Substitutions in an antibody Fv designed against the Vibrio antitoxin YwqK

Target sequence: MIMRVTEEELEFEDDALIYNGGLFTGVVFSTYSNGTLREEHSYVNGFLEGKCKEWHENGQLSKEWTQCSGNNSMLISQWYENSTCKSRGTYEHGVELNYIEWDKNGHLIEERELEVGSNLHQYLEKMRKLSAR

Starting Fv: VH: DVQLQESGPSLVKPSQTLSLTCSVTGDFIVVDSWSWIRKFPGNRLEYMGYVHYFGLTIYNPSLKSRISITRDTSKNQYYLDLNSVTTEDTATYYCANVRNDYWGQGTLVTVSA VL: DIVLTQSPATLSVTPGNSVSLSCRASQSISKNLHWYQQKSHESPRLLIKYASTLESGIPSRFSGSGSGTDFTLSINSVETEDFGMYFCQQRRLRARTFGGGTKLEIK

Predicted complex (target, then binder):
Amino acid sequence: MIMRVTEEELEFEDDALIYNGGLFTGVVFSTYSNGTLREEHSYVNGFLEGKCKEWHENGQLSKEWTQCSGNNSMLISQWYENSTCKSRGTYEHGVELNYIEWDKNGHLIEERELEVGSNLHQYLEKMRKLSAR
Amino acid sequence: DVQLQESGPSLVKPSQTLSLTCSVTGDFIVVDSWSWIRKFPGNRLEYMGYVHYFGLTIYNPSLKSRISITRDTSKNQYYLDLNSVTTEDTATYYCANVRNDYWGQGTLVTVSA
Amino acid sequence: DIVLTQSPATLSVTPGNSVSLSCRASQSISKNLHWYQQKSHESPRLLIKYASTLESGIPSRFSGSGSGTDFTLSINSVETEDFGMYFCQQRRLRARTFGGGTKLEIK
Repeated sequence: MIMRVTEEELEFEDDALIYNGGLFTGVVFSTYSNGTLREEHSYVNGFLEGKCKEWHENGQLSKEWTQCSGNNSMLISQWYENSTCKSRGTYEHGVELNYIEWDKNGHLIEERELEVGSNLHQYLEKMRKLSAR
Repeated sequence: DVQLQESGPSLVKPSQTLSLTCSVTGDFIVVDSWSWIRKFPGNRLEYMGYVHYFGLTIYNPSLKSRISITRDTSKNQYYLDLNSVTTEDTATYYCANVRNDYWGQGTLVTVSA
Repeated sequence: DIVLTQSPATLSVTPGNSVSLSCRASQSISKNLHWYQQKSHESPRLLIKYASTLESGIPSRFSGSGSGTDFTLSINSVETEDFGMYFCQQRRLRARTFGGGTKLEIK
């Protein structure tokens, strides 16, 4: 059974979520004024971890990712209110590795890739080495 | 040391979208979470929201239908978009990190016909 | 929403005297109350975090106390550089809110 709470039932201590005096594990959710789901974000021991979803007011999924501890690789997907794909991006240690975005008709708007040799790429390489030890 | 600088239009018409940029130097934005705060005429402060480096955004409930905070890690910038503005959105807008050790100087945005 | 009510709205003081500024929350926020100073033409500066913890670099004449709904910022022996606006902020909810502010001015 997964504990589900609204933001108003929680406290913050630094970056950690607290529920009834202890670190929160469960799902934090919010709704639109009409009662449909807006956000569901998973937490483990006070920190964002696990499945995270957000929806448009019409009930269609708008954003989805799985939060991993240790800043491992993540895929973040977004959709328009008509359910067409809006974007996909991959991230590691908070660094965007690649990103692609389309318009509502499926036409490419933007495409980005982490530039080899950039300062951000060098930061990522440093973080990879630290994690491998 | 980390420095923040707001940029964008100083005048926006009602019903338009107010768009601001915060440029961060001295560190990568991927290492922190970043917020927008505004000060109204009469010195009232309002916390607008923030973006966590893992994609979580937290918005003031009064703004949730109109606000978007995004970032571009390759430019080391993050952004505020506020839709459907009215004259009541006239304020000085600040960018700041979530722990508020670093603030920009603020930029006045006037919403007027 | 958690409403923070600051009093007084304006506080006039002669340098060298001590003052206390009040912040009251509409519901319990435990110790999740933070104090800021903003001088004219400057950005806000954090003074006190978690009701009573002095931020690094802030003079020891500043102190904070309180828990639950009633909080106090105290300035012992006010100096001329202390005049300006003081705001409280709650971080009990992710959607943070500020109080309406207290203006500290020279008497």

The site on YwqK includes an acidic stretch, running from helical Glu7 and Glu8 through a strand bearing Glu11, Phe12 and Glu13 to the loop residues Asp14 and Asp15. It also takes in His41, Tyr43, Leu48 and Trp65, and a patch formed by Gly94, Val95 and the helix carrying Leu120 and Tyr123.

All structures and binding effects here are computational predictions, not measurements. Antibody residues are marked VH or VL and numbered sequentially along each chain; unmarked residues belong to the target. Each variant is compared with the parent, the best design up to that point.

Variant 1. Relative to the parent, would VH Tyr53 to His with VL Arg94 to His be expected to raise or lower binding? Result: Lower it, most likely, so the parent stays. In the parent, VH Tyr53 hydrogen-bonds to Asn71. VL Arg94, in CDR-L3, lies against Glu7 and Phe12 and hydrogen-bonds to Tyr43 and, through its backbone, to Glu7. The variant cannot be placed reliably on the target. Histidine is shorter than either residue and mostly uncharged, so it may fall short of these partners, but either substitution could be responsible.

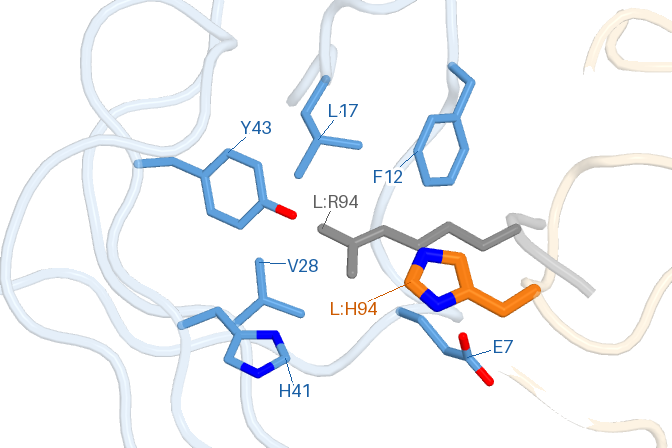
VL Arg94 to His near Glu7, Phe12 and Tyr43, with the old side chain gray, the new one orange and target residues blue. Each close-up shows one of several predicted models, with close polar atoms joined by dashes; the discussion ignores those that don't recur across predictions.

Variant 2. Would you expect VL Ser30 to Ala with VL Arg94 to Ile to loosen the Fv's hold? Result: Yes, the predicted hold loosens, and neither is kept. VL Ser30, in CDR-L1, only grazes Glu11, whereas VL Arg94 is well engaged. Isoleucine could pack against Phe12 but offers no charge or side-chain hydrogen bond to its polar neighbors. That makes it the likelier cause, although the substitutions come together and the variant's binding geometry is uncertain.

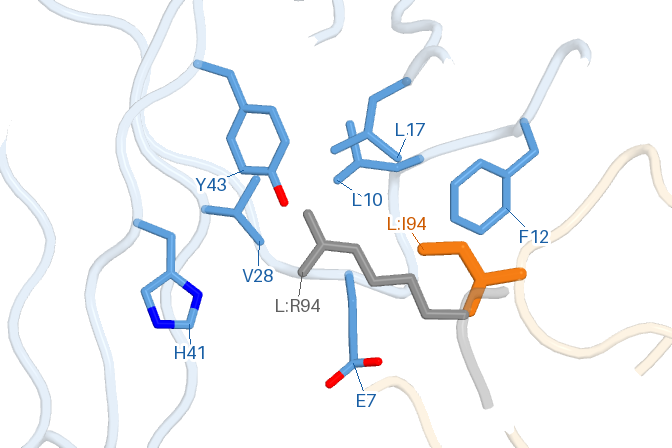
VL Arg94 to Ile, shown with Glu7, Phe12, Leu17 and Tyr43.

Variant 3. Is predicted binding impaired by VH Leu56 to Val? Result: No, it is about the same, and the parent is retained. This CDR-H2 leucine rests on His41. Valine keeps that contact and also touches Trp65. Both side chains are aliphatic and can sit against aromatic rings, which probably explains why the shorter one is tolerated.

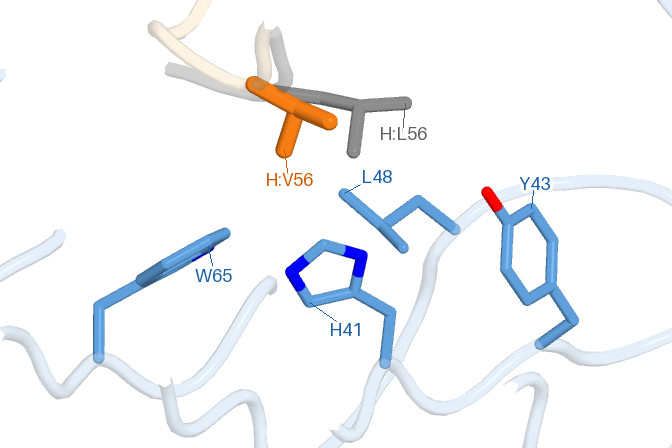
VH Leu56 to Val, shown with His41, Tyr43, Leu48 and Trp65.

Variant 4. Would VH Phe28 to Leu with VH Phe54 to Gln be expected to raise or lower binding? Result: Raise it, most likely, and this becomes the parent. In CDR-H1, VH Leu28 keeps the phenylalanine's packing on Leu120 and Tyr123 but gives up Asn119. In CDR-H2, VH Gln54 lies against Leu48, leaving the phenylalanine's partners Gln67, Asn71 and Met74. VH Leu56 gains Leu48 and Trp65, while VL Tyr50 loses its hydrogen bond to the Asp14 backbone. Removing two bulky rings may let CDR-H2 settle better, though the credit cannot be divided.

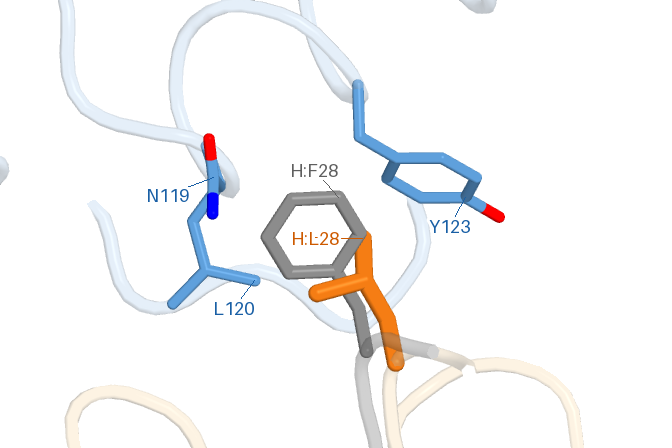
VH Phe28 to Leu beside Asn119, Leu120 and Tyr123.

Variant 5. Would you expect VL Arg94 to Glu to loosen the hold? Result: Yes, the predicted hold is far looser, and the arginine stays. In the current parent it forms a salt bridge with Glu7, hydrogen-bonds to Tyr43 and packs against Glu7, Phe12 and Leu17. Glutamate yields no dependable model of the complex. Reversing the charge presumably turns attraction to Glu7 into repulsion, and this single substitution shows that the position matters in its own right.

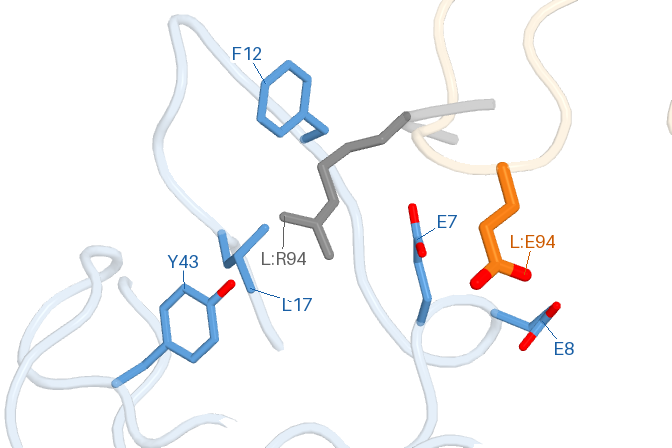
VL Arg94 to Glu, overlaid on the parent's pose near Glu7, Glu8, Phe12 and Tyr43.

Variant 6. Is predicted binding impaired by VH Leu28 to Trp with VH Tyr50 to Asn? Result: Yes, severely, and both are dropped. VH Leu28 sits on Leu120 and Tyr123, while VH Tyr50 in CDR-H2 just brushes Phe12. Where the new side chains would lie is unresolved. Tryptophan may be too large for a spot that accepts leucine and phenylalanine, or losing the tyrosine ring may unsettle the neighboring loops.

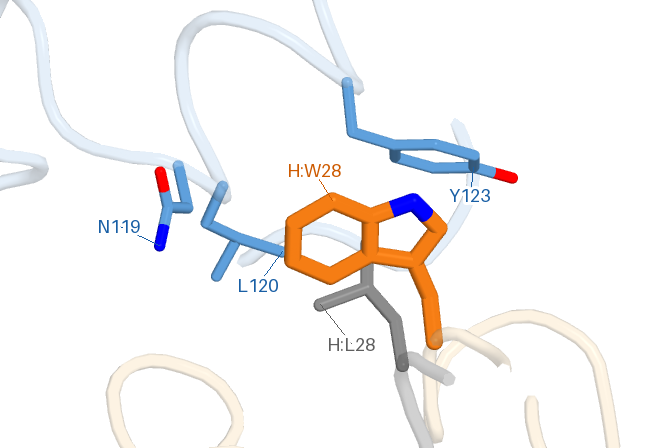
VH Leu28 to Trp, shown with Asn119, Leu120 and Tyr123.

Variant 7. Would VH Val31 to Phe with VH Gln54 to Glu be expected to raise or lower binding? Result: Lower it greatly, most likely, so the parent stands. VH Val31 in CDR-H1 touches Tyr123, and VH Gln54 touches Leu48. No convincing bound arrangement emerges for the variant. Phenylalanine could crowd Tyr123, while glutamate keeps glutamine's shape but puts a negative charge beside a nonpolar residue on an acidic target. Either could account for the loss.

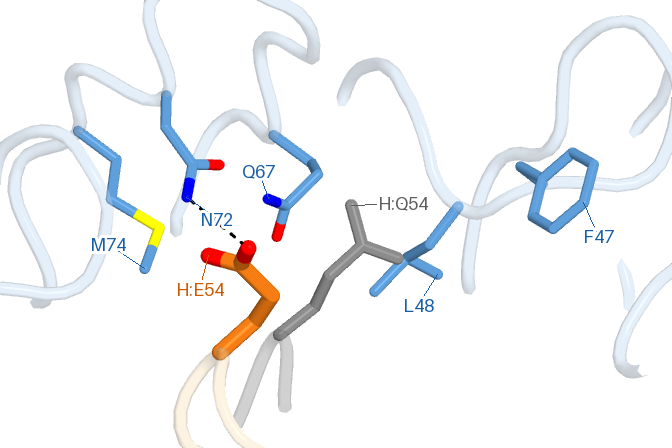
VH Gln54 to Glu, shown with Phe47, Leu48, Gln67 and Met74.

Variant 8. Would you expect VH Leu28 to Asn to loosen the hold? Result: Yes, it is predicted to loosen sharply, and leucine is kept. The variant has no trustworthy pose to compare with the parent's packing on Leu120 and Tyr123. Asparagine is close to leucine in size, but its amide prefers water or hydrogen-bond partners. The inference is that this patch needs a nonpolar surface against it.

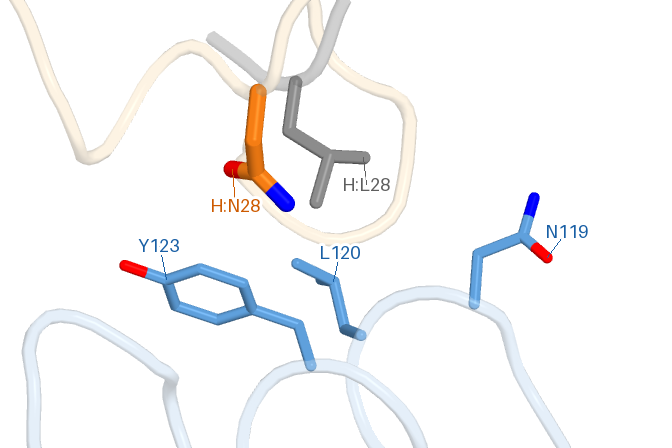
VH Leu28 to Asn next to Asn119, Leu120 and Tyr123.

Variant 9. Is predicted binding impaired by VH Val30 to Asp? Result: Yes, heavily, and the parent is unchanged. VH Val30 shares the Leu120 and Tyr123 patch with VH Leu28. With aspartate, the Fv's position on the target becomes uncertain. Burying a carboxylate against these side chains would strip away its water with little in return, which probably explains the result.

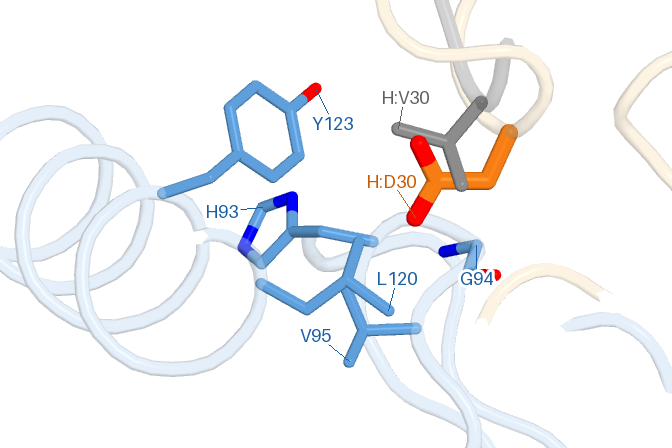
VH Val30 to Asp, overlaid on the parent's pose near Gly94, Val95, Leu120 and Tyr123.

Variant 10. Would VH Tyr59 to Trp be expected to raise or lower binding? Result: Raise it, most likely, making this the new parent. Neither ring at this CDR-H2 position touches the target consistently, so direct contacts do not explain the gain. Elsewhere, VH Ser33 hydrogen-bonds to Asp15, VH His52 bonds to its backbone and VH Tyr50 packs against it. Framework residue VH Lys64 leaves the like-charged Arg38, while VL Arg94 loses its bond to Tyr43. The larger ring may act indirectly by shifting how the Fv sits.

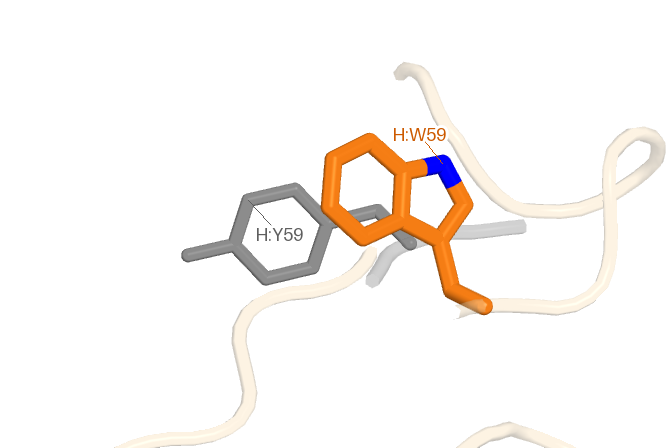
VH Tyr59 to Trp, with no target residue close enough to be drawn.

Variant 11. Would you expect VH Val98 to Ala with VL Arg96 to Gly to loosen the hold? Result: Yes, the modelled hold loosens, and neither is carried forward. VH Val98 in CDR-H3 packs against Asp15, and VL Arg96 in CDR-L3 hydrogen-bonds to the Asp14 backbone. Neither smaller replacement keeps steady contact, and VH Ser33 and VH Tyr50 also lose Asp15. VH Val30 trades Leu120 for Gly94, and VH Ile58 picks up Phe12. Together the substitutions seem to leave the aspartate loop poorly supported.

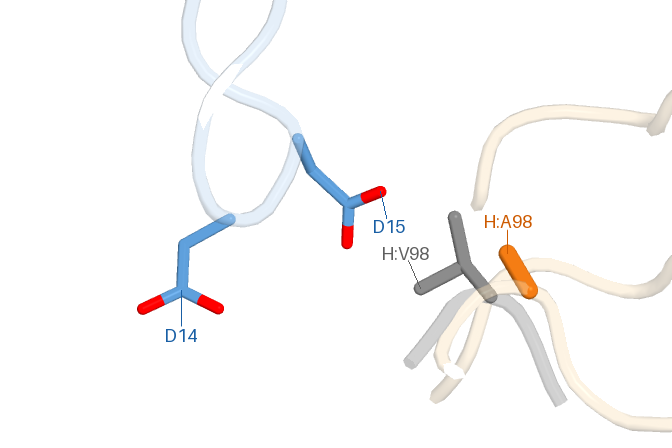
VH Val98 to Ala beside Asp14 and Asp15.

Variant 12. Is predicted binding impaired by VH Leu56 to Tyr with VL Arg92 to Lys? Result: Yes, greatly, so the parent remains. VH Leu56 nestles among His41, Leu48 and Trp65. VL Arg92 in CDR-L3 packs and forms a salt bridge with Glu11, and its backbone hydrogen-bonds to that of Phe12. The variant's contacts cannot be read with confidence. Tyrosine may overfill a space that accepts leucine or valine, and lysine keeps the charge but lacks arginine's broad hydrogen-bonding group. Their effects cannot be separated.

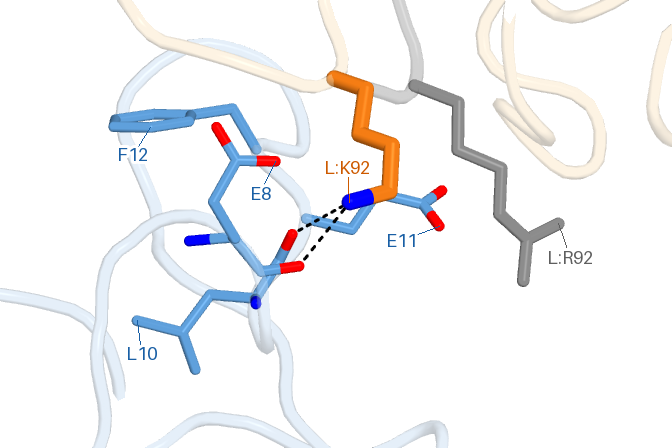
VL Arg92 to Lys, shown with Glu8, Leu10, Glu11 and Phe12.

Variant 13. Would VH Ile58 to Arg with VL Leu93 to Gly be expected to raise or lower binding? Result: Raise it, most likely, and the pair enters the parent. The CDR-H2 isoleucine only skims Glu7, whereas VH Arg58 forms a salt bridge with it, packs on Phe12 and hydrogen-bonds to Tyr43. VL position 93 makes only glancing contact before and after, but its neighbors gain: VL Arg92 pairs with Glu13, and VL Arg94 packs on Glu8. VH Tyr50 and VH His52 lose their earlier interactions with Asp15, and VH Val30 moves from Leu120 to Gly94. The added charge and a more flexible CDR-L3 may both contribute.

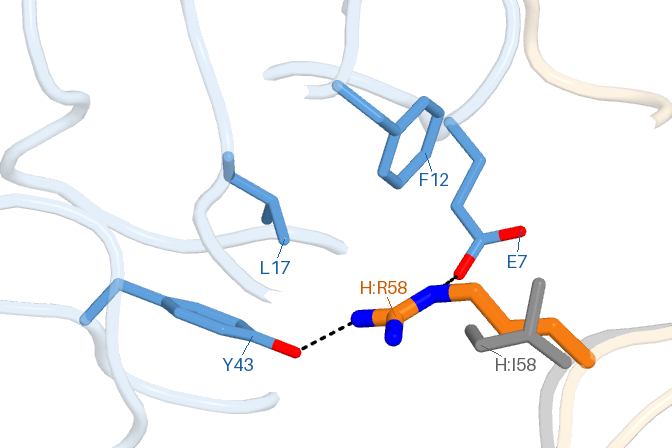
VH Ile58 to Arg, shown with Glu7, Phe12, Leu17 and Tyr43.

Variant 14. Would you expect VH Arg58 to Phe with VL Arg94 to Tyr to loosen the hold? Result: Yes, the predicted hold is much looser, and both arginines stay. VH Phe58 still packs on Phe12 but loses the Glu7 salt bridge and the Tyr43 hydrogen bond. VL Tyr94 keeps the packing on Glu7, Glu8 and Phe12 and hydrogen-bonds to Glu7, but the salt bridges to both glutamates disappear. Since packing largely survives, the lost charge pairing is the likely cause.

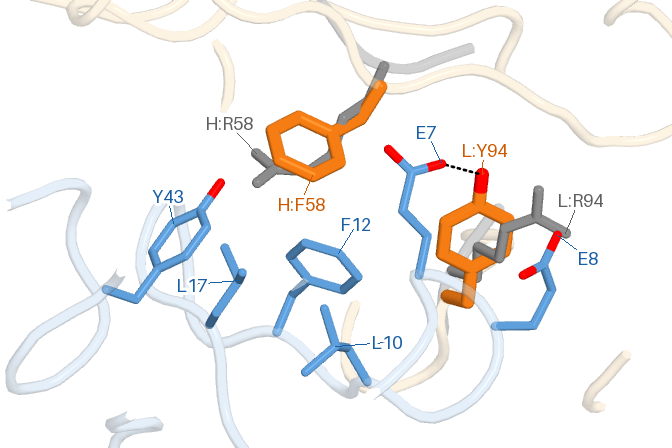
VH Arg58 to Phe and VL Arg94 to Tyr, shown with Glu7, Glu8, Phe12 and Tyr43.

The best design overall is variant 13, which carries VH Phe28 to Leu, VH Phe54 to Gln, VH Ile58 to Arg, VH Tyr59 to Trp and VL Leu93 to Gly. Its interface is modelled with confidence, and its predicted binding is far better than the starting Fv's.

Final Fv: VH: DVQLQESGPSLVKPSQTLSLTCSVTGDLIVVDSWSWIRKFPGNRLEYMGYVHYQGLTRWNPSLKSRISITRDTSKNQYYLDLNSVTTEDTATYYCANVRNDYWGQGTLVTVSA VL: DIVLTQSPATLSVTPGNSVSLSCRASQSISKNLHWYQQKSHESPRLLIKYASTLESGIPSRFSGSGSGTDFTLSINSVETEDFGMYFCQQRRGRARTFGGGTKLEIK

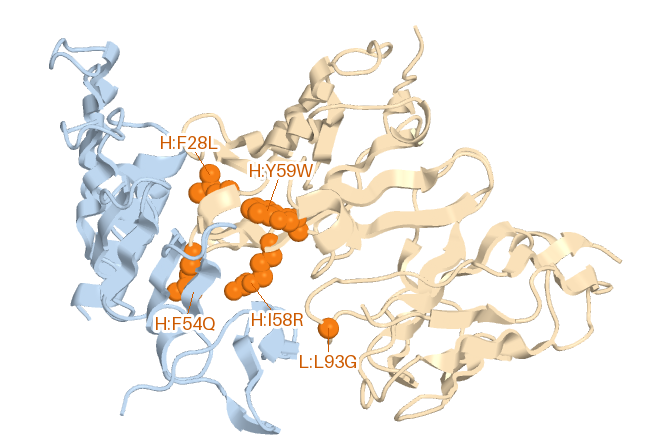
The final complex, with the target pale blue, the Fv pale orange and side chains that differ from the start as orange spheres.

Against YwqK, the predictions favor arginines along the acidic stretch: VH Arg58 at Glu7, VL Arg94 at Glu7 and Glu8, VL Arg92 at Glu11 and Glu13, and VL Arg91 at Asp14. VL Tyr50 and VH Ser33 add hydrogen bonds to Asp14 and Asp15. The patch around Tyr123 suits moderately sized nonpolar side chains at VH 28, 30 and 31. VH 56 suits leucine or valine against His41 and Trp65, with neutral VH Gln54 packing on Leu48 and bonding to its backbone. Tryptophan is favored at VH 59 despite making no steady contact.

The clearest things to avoid are a negative charge at VL 94 or VH 30 and a small polar residue at VH 28. Paired substitutions also argue, less directly, against neutral replacements for VH Arg58 and VL Arg94, larger rings at VH 28, 31 or 56, and trimming the side chains that support Asp14 and Asp15.